The surface that the binder covered on its target, a bacterial DUF6985 domain-containing protein, was built from strands, loops and a short helical stretch. It mixed exposed hydrophobic side chains with several acidic ones, and the 83-residue minibinder lay against it with its first and third helices. All structures and binding effects described here were computed, and only experiments could confirm them.

Target sequence: MIDPILGEIVFSSSVGWAGVYSYPFLGKDVTVPMELGGDEGEPVDPIQREAVRLYTEHKIDLSNQADDAIFAYYNERLPELRAQFGDSADTLMPVLADKSSLAQLVTPTAFFVREPVVSDDRVIGLLSNCTWDPSHGLAVKLVNEKIVEVGPQDIVL

Starting binder: GEEEIERNLYILKKLAKLISIYLGKIDERLKAQGIVGIVDELREFAGREIERAVEYVRKGEEPYEDIVEKVIDEVRKEIFKLV

Predicted structure:
């Protein structure tokens, strides 16, 4: 089906409603699955539609803030994780001179739009794979168009 | 009342779906690393947490917001324990 805000969305039993979404990541547009969840017999929640509308309205600014947040998170974790990785540190978590070099370590994989469960908050997760945590991945969590956390992907729950 | 209980049971149904979808993502990541079986354990654990929460909602003994947050926290803890 086609939605004026969400574009074309298709339901599958494995991920619920899904579409595509494009946003800038480290200065380059990426296109990833947009994951909305939900049930086949129910429309996408208006709160989820509004979350996407507001992200789109502020896309450049929010996406740039997310890039900065990932870089800050990376540098905050760097000393501890490099020590844990030992001889592998230069491969998995090199010291980076600038933010753009994150592109070699982080790969966007989804634009997650959470269903409202407990509250009417608009929750978006920018989900990525990352070299330093293949099992848990990486997420930037936004609540009501503010970045509130960067971490493993479970933070978007 | 009965309407509040039915609304809270619906919310728990939505939470169960959210958790199931997320566990599917973990399964894909673990299978890509050659690891199988862990997500089956997580699905069983999450199922028990949801069933316990349903019992509390039907009895009307605790606020549903605390119950939902507790289920999320317990599932997240179990994920980090096993993954």
């Amino acid at each position: 089906m086609i939605d004026p805000i969400l574009g074309e969305i298709v339901f599958s039993s494995s991920v619920g409603w899904a579409g595509v979404y494009s946003y800038p990541f480290l200065g380059k547009d990426v296109t990833v699955p947009m994951e909305l969840g939900g049930d086949e017999g129910e429309p996408v929640d208006p709160i989820q539609r509004e979350a996407v509308r507001l992200y789109t309205e502020h896309k450049i600014d929010l996406s740039n803030q997310a890039d900065d947040a990932i870089f800050a998170y990376y540098n905050e974790r760097l000393p501890e994780l490099r020590a844990q990785f030992g001889d592998s540190a230069d491969t998995l978590m090199p010291v980076l001179a600038d933010k753009s070099s994150l592109a070699q370590l982080v790969t966007p994989t989804a634009f997650f739009v959470r269903e409202p469960v407990v509250s009417d908050d608009r929750v978006i997760g920018l989900l990525s794979n990352c070299t330093w945590d293949p099992s848990h991945g990486l997420a930037v969590k936004l609540v009501n168009e503010k970045i509130v956390e960067v971490g493993p992907q479970d933070i978007v729950l | 009342g009965e309407e509040e209980i039915e609304r809270n049971l619906y919310i728990l149904k939505k939470l169960a779906k959210l958790i199931s979808i997320y566990l599917g993502k973990i399964d894909e990541r673990l299978k890509a690393q050659g690891i199988v079986g862990i997500v089956d354990e997580l699905r069983e654990f999450a199922g028990r947490e949801i069933e316990r929460a349903v019992e509390y909602v039907r009895k009307g003994e605790e606020p549903y917001e605390d119950i939902v947050e507790k289920v999320i926290d317990e599932v997240r803890k179990e994920i980090f324990k096993l993954v």

Each trial made substitutions in the current lead, the best binder so far, and was judged against it.

In trial 1, Leu30→Ala + Glu65→Ser was predicted to be detrimental to binding. The old side chains only grazed target Ser135 and Val118, respectively, and the shorter ones made no lasting contact. Binder Gln33 also lost its hydrogen bond to target Ser135, so trimming may have unsettled a neighbour. The starting design remained the lead.

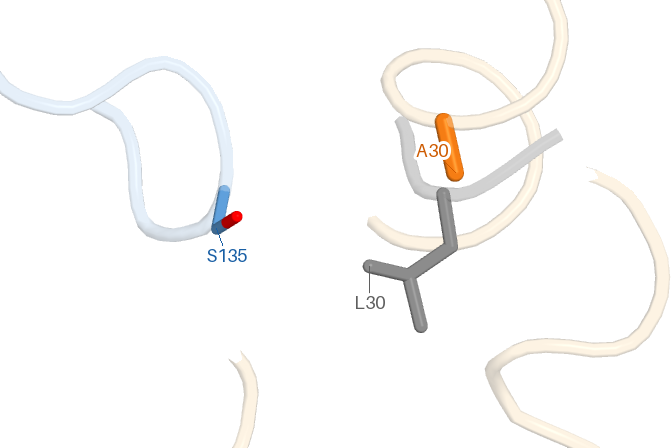
Leu30→Ala beside target Ser135, with the old side chain gray, the new one orange and the target blue. Each close-up shows one of several predicted models, with close polar atoms joined by dashes; a bond that most other predictions lack is treated as absent in the text.

In trial 2, Ile79→Arg appeared to compromise predicted binding severely. Arginine pressed against target His136, which isoleucine had merely brushed. Some contacts formed elsewhere, but binder Leu18 lost target Arg114, and binder Tyr22 lost both target Gln153 and its hydrogen bond to the target Asp154 backbone. The long, charged side chain may have shifted the whole binder, and it was dropped.

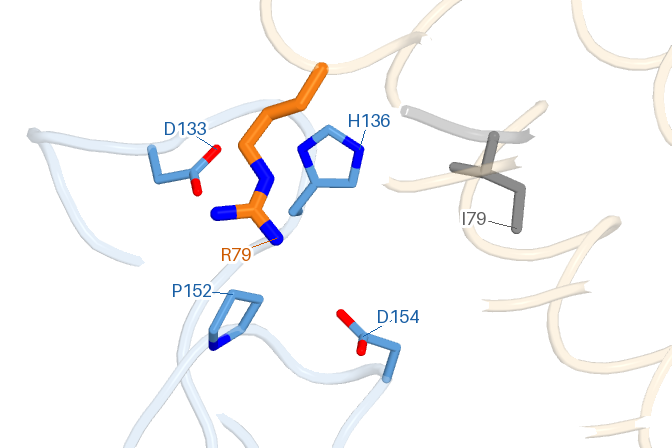
Ile79→Arg among target Asp133, His136, Pro152 and Asp154, with the old binder laid onto the new pose.

Trial 3, Tyr22→Phe + Val83→Ser, was modelled as probably neutral and was not kept. Removing the tyrosine hydroxyl cost the hydrogen bond to the target Asp154 backbone, while the ring gained target Val156. Serine drew away from target His136, which gained a hydrogen bond from the backbone of binder Ile79. Gains and losses plausibly cancelled.

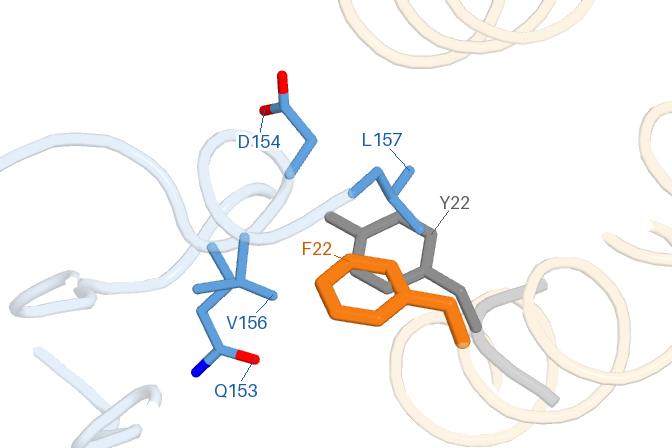
Tyr22→Phe with target Gln153, Asp154, Val156 and Leu157.

When Phe80→His was introduced in trial 4, the computed verdict was improvement. Histidine preserved the ring's packing against target His136, Pro152 and Asp154 and added a hydrogen bond to that aspartate, against which binder Arg76 now also rested. A ring able to donate a hydrogen bond probably suited the carboxylate better than a hydrocarbon ring. This variant became the current lead.

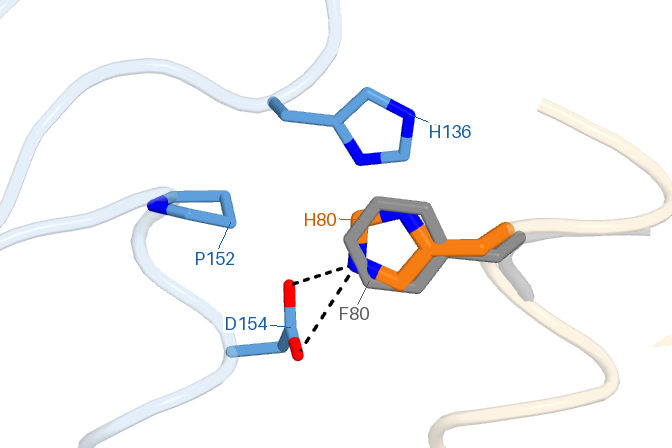
Phe80→His with target His136, Pro152 and Asp154.

Applied in trial 5, Lys17→Arg + Tyr22→Val was predicted to benefit binding. In the first helix, lysine's salt bridge to target Asp39 gave way to arginine's bridges to target Glu42 and Glu115 and a hydrogen bond to the target Gly38 backbone, while binder Lys14 lost its bridges to those glutamates. Valine stayed against target Asp154 and Leu157 without tyrosine's hydrogen bond. Arginine's broad guanidinium group can engage several partners at once, which may have helped, but neither substitution was tested alone. Both were carried forward.

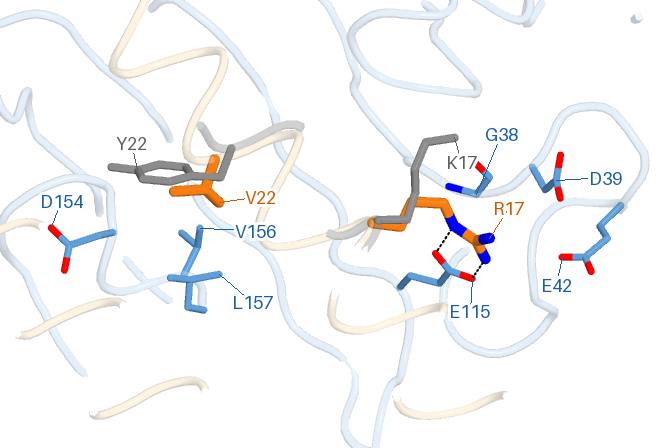
Lys17→Arg + Tyr22→Val with target Gly38, Asp39, Glu42, Glu115, Asp154 and Leu157.

In trial 6, Ile11→Trp + Ile21→Tyr appeared neutral in the predictions. Tyrosine extended isoleucine's contact with target Val15 to Phe112, Leu127 and Glu35, hydrogen bonding to the last. Tryptophan, however, largely lost isoleucine's hold on target Val117. One change may have masked the other, and neither was kept.

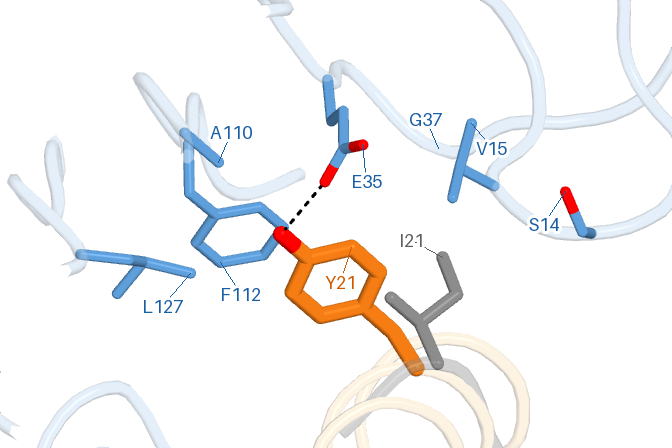
Ile21→Tyr with target Val15, Glu35, Phe112 and Leu127.

Trial 7, Lys14→Ile, gave what was expected to be a far worse binder. Lysine had lain along target Glu115 and hydrogen bonded to the target Pro116 backbone. The variant could not be placed reliably, so its contacts were unknown, and it was discarded. Isoleucine offers neither a charge nor a side-chain donor, which probably mattered beside this acidic loop.

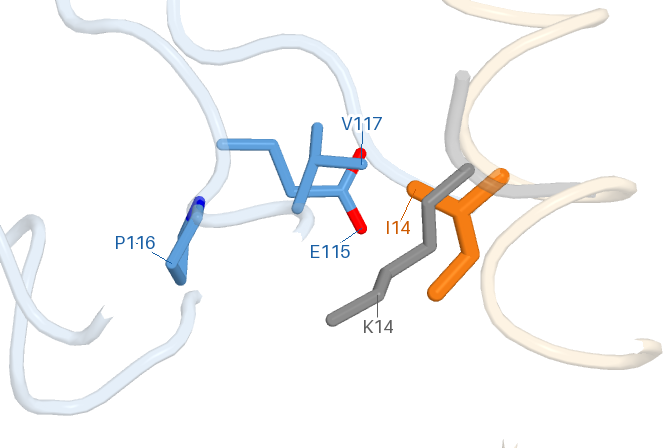
Lys14→Ile laid onto the earlier design's pose, with target Glu115, Pro116 and Val117.

With Ile11→Val in trial 8, the predicted verdict was no change. Valine, one carbon smaller, still sat against target Val117, suggesting that either branched side chain sufficed. The lead retained isoleucine.

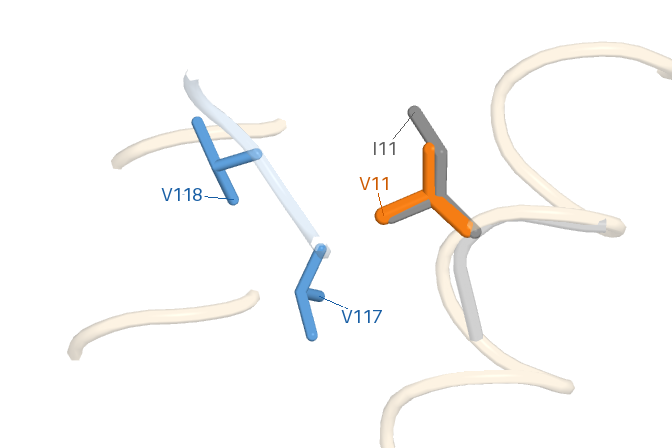
Ile11→Val with target Val117 and Val118.

In trial 9, Ile11→Val + Tyr64→Trp was predicted to be neutral for binding. Valine again held target Val117, while tryptophan in the third helix only skimmed target Val118, where tyrosine had packed. That packing seemed dispensable, and the lead stood.

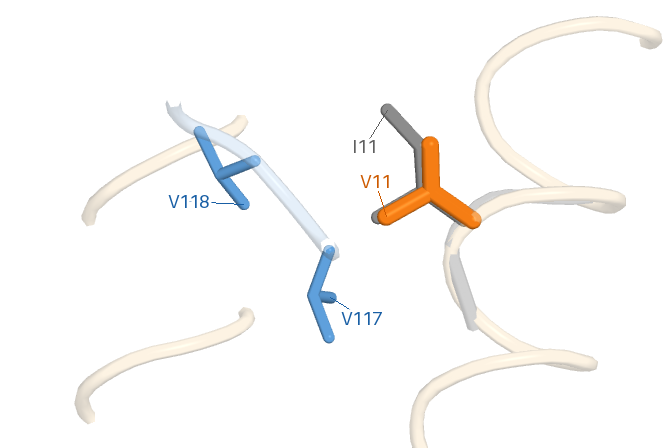
Ile11→Val beside target Val117 and Val118.

In trial 10, Ile26→Leu + Tyr64→Ile appeared to boost modelled binding. Binder position 26 stayed at the fringe of target Ser135, and position 64 loosened its contact with target Val118. Binder Arg76 gained packing against target Asp154, but other contacts disappeared, so the interface offered no clear explanation. The pair entered the current lead.

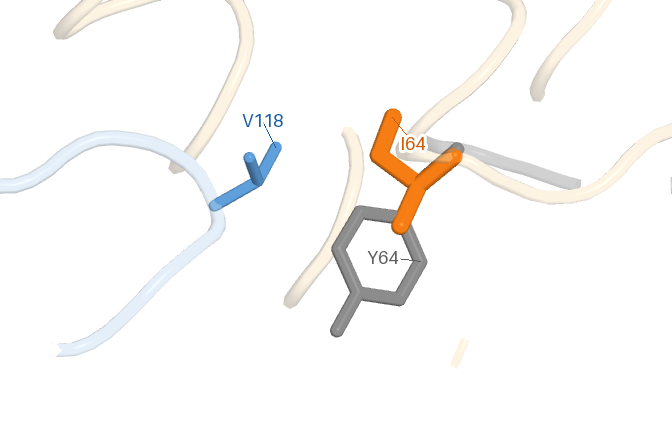
Tyr64→Ile with target Val118.

Trial 11, Gln33→Arg + Val83→Ile, was computed to be a probably neutral change. Arginine reproduced glutamine's packing against target Pro134 and hydrogen bond to target Ser135, and isoleucine, like valine, met target His136. Both apparently did the same jobs as before, and neither was adopted.

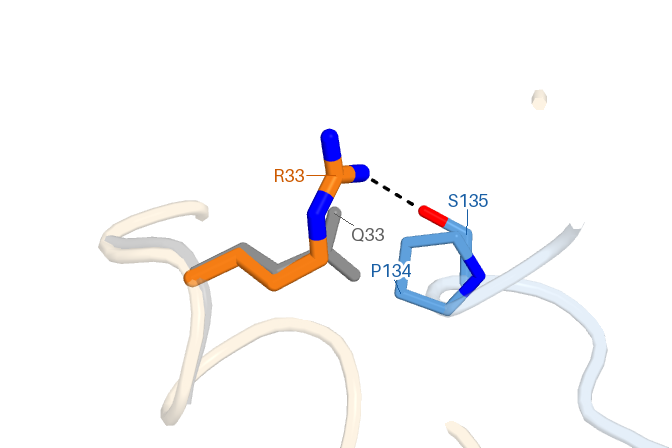
Gln33→Arg with target Pro134 and Ser135.

When trial 12 introduced Ile72→Val, the modelled verdict was no change. Both side chains reached target Leu157, so this hydrophobic contact seemed to tolerate a slightly smaller partner. The lead was unaltered.

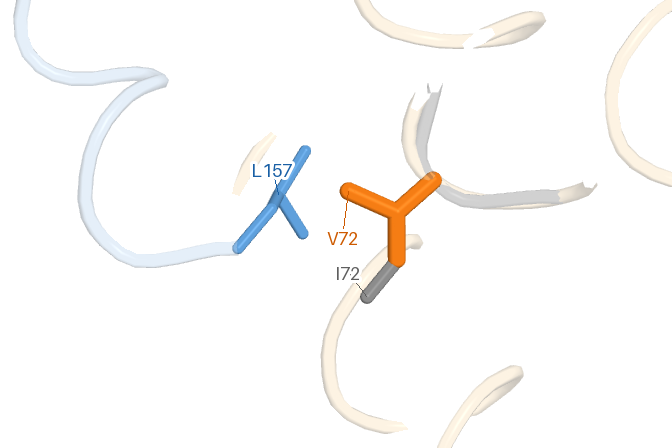
Ile72→Val with target Leu157.

Applied in trial 13, Arg76→Lys was predicted to be neutral. Arginine had made a salt bridge and a backbone hydrogen bond with target Asp154 and lain against target Asp154, Ile155 and Leu157. Lysine kept only the leucine contact. The contacts did not explain why so much could be lost so cheaply, a reminder that a visible interaction need not contribute much. Arginine stayed.

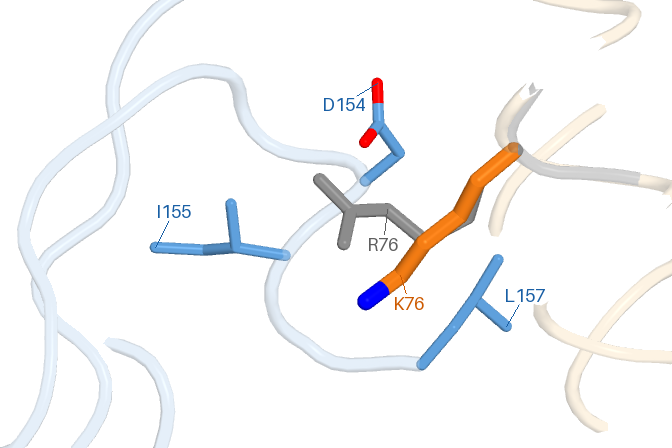
Arg76→Lys with target Asp154, Ile155 and Leu157.

In trial 14, Gln33→Glu + Ile79→Val appeared to leave predicted binding as it was. Glutamate kept target Pro134 but lost the hydrogen bond to target Ser135. Valine, like isoleucine, only brushed target His136 and Asp154, suggesting that a compact nonpolar residue fitted where arginine had not. The pair was set aside.

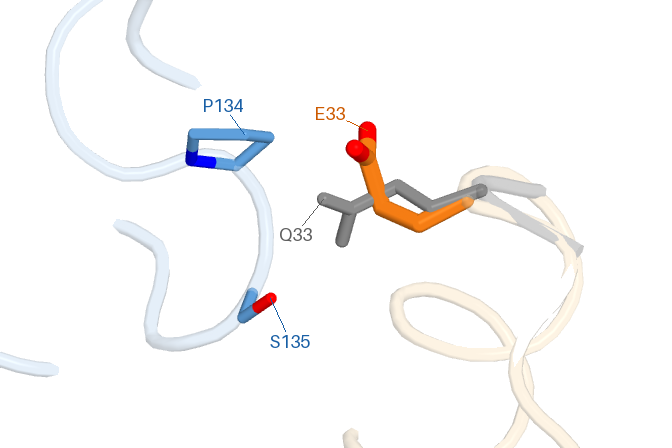
Gln33→Glu with target Pro134 and Ser135.

Trial 15, Gly1→Ser + Tyr10→Asn, was modelled as probably neutral. The binder's first residue had no stable contact in either form. Asparagine gave up tyrosine's packing and hydrogen bond with target Glu42, implying that these added little. The lead did not change.

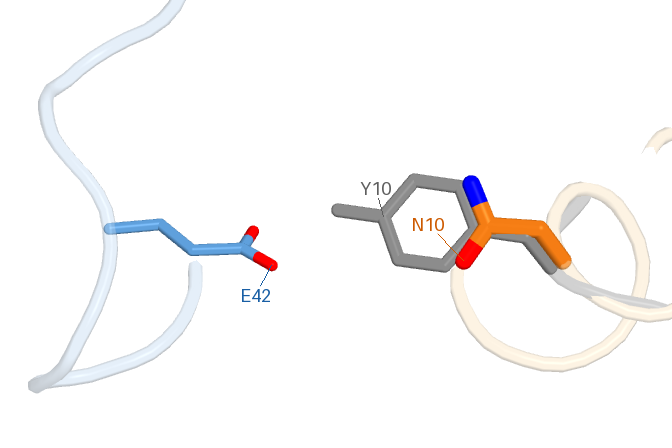
Tyr10→Asn with target Glu42.

With Tyr10→Trp + Glu65→Arg in trial 16, the computed verdict was no change. Tryptophan scarcely reached target Glu42, and arginine replaced glutamate's packing against target Val118 with glancing contacts there and at target Ser119. Both positions seemed permissive, and neither substitution was kept.

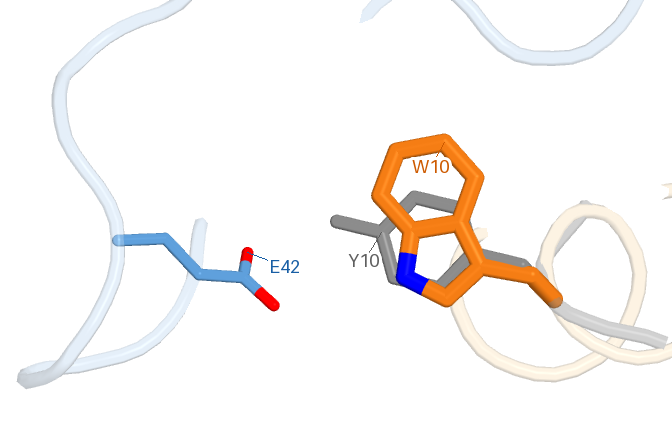
Tyr10→Trp with target Glu42.

The best design overall came from trial 10. It carried Lys17→Arg + Tyr22→Val + Ile26→Leu + Tyr64→Ile + Phe80→His and was predicted to bind far better than the start, with a confidently modelled interface.

Final binder: GEEEIERNLYILKKLARLISIVLGKLDERLKAQGIVGIVDELREFAGREIERAVEYVRKGEEPIEDIVEKVIDEVRKEIHKLV

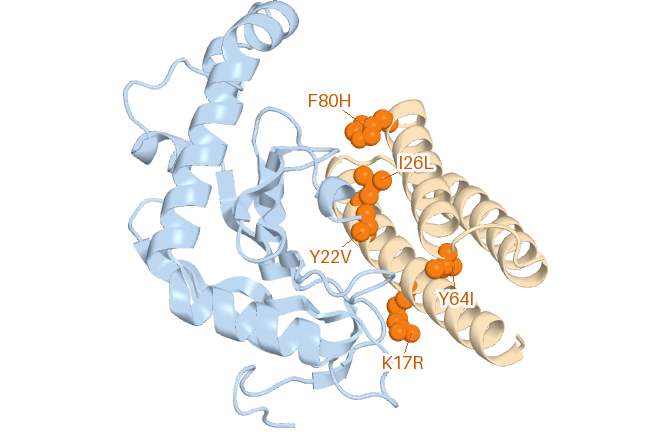
The final complex, with the target pale blue, the binder pale orange and side chains that differ from the start as orange spheres.

Against this target, the predictions favored positive, hydrogen-bonding side chains facing the acidic loops: lysine at binder position 14, and arginine at 17 when paired with valine at 22. They also favored a polar ring, histidine, at 80 beside target Asp154, and leucine at 26 together with isoleucine at 64. Nonpolar residues at binder positions 11, 18, 21, 22, 68 and 72 covered target Val15, Phe112, Val117, Val118 and Leu157, while binder Lys25 and Arg29 supplied polar contacts, although positions 18, 25, 29 and 68 were never varied. Binder positions 10, 33, 76 and 83 tolerated the alternatives tried. The predictions argued against shortening binder positions 30 and 65 together, and most strongly against a hydrophobic isoleucine at 14 or a long, charged arginine at 79.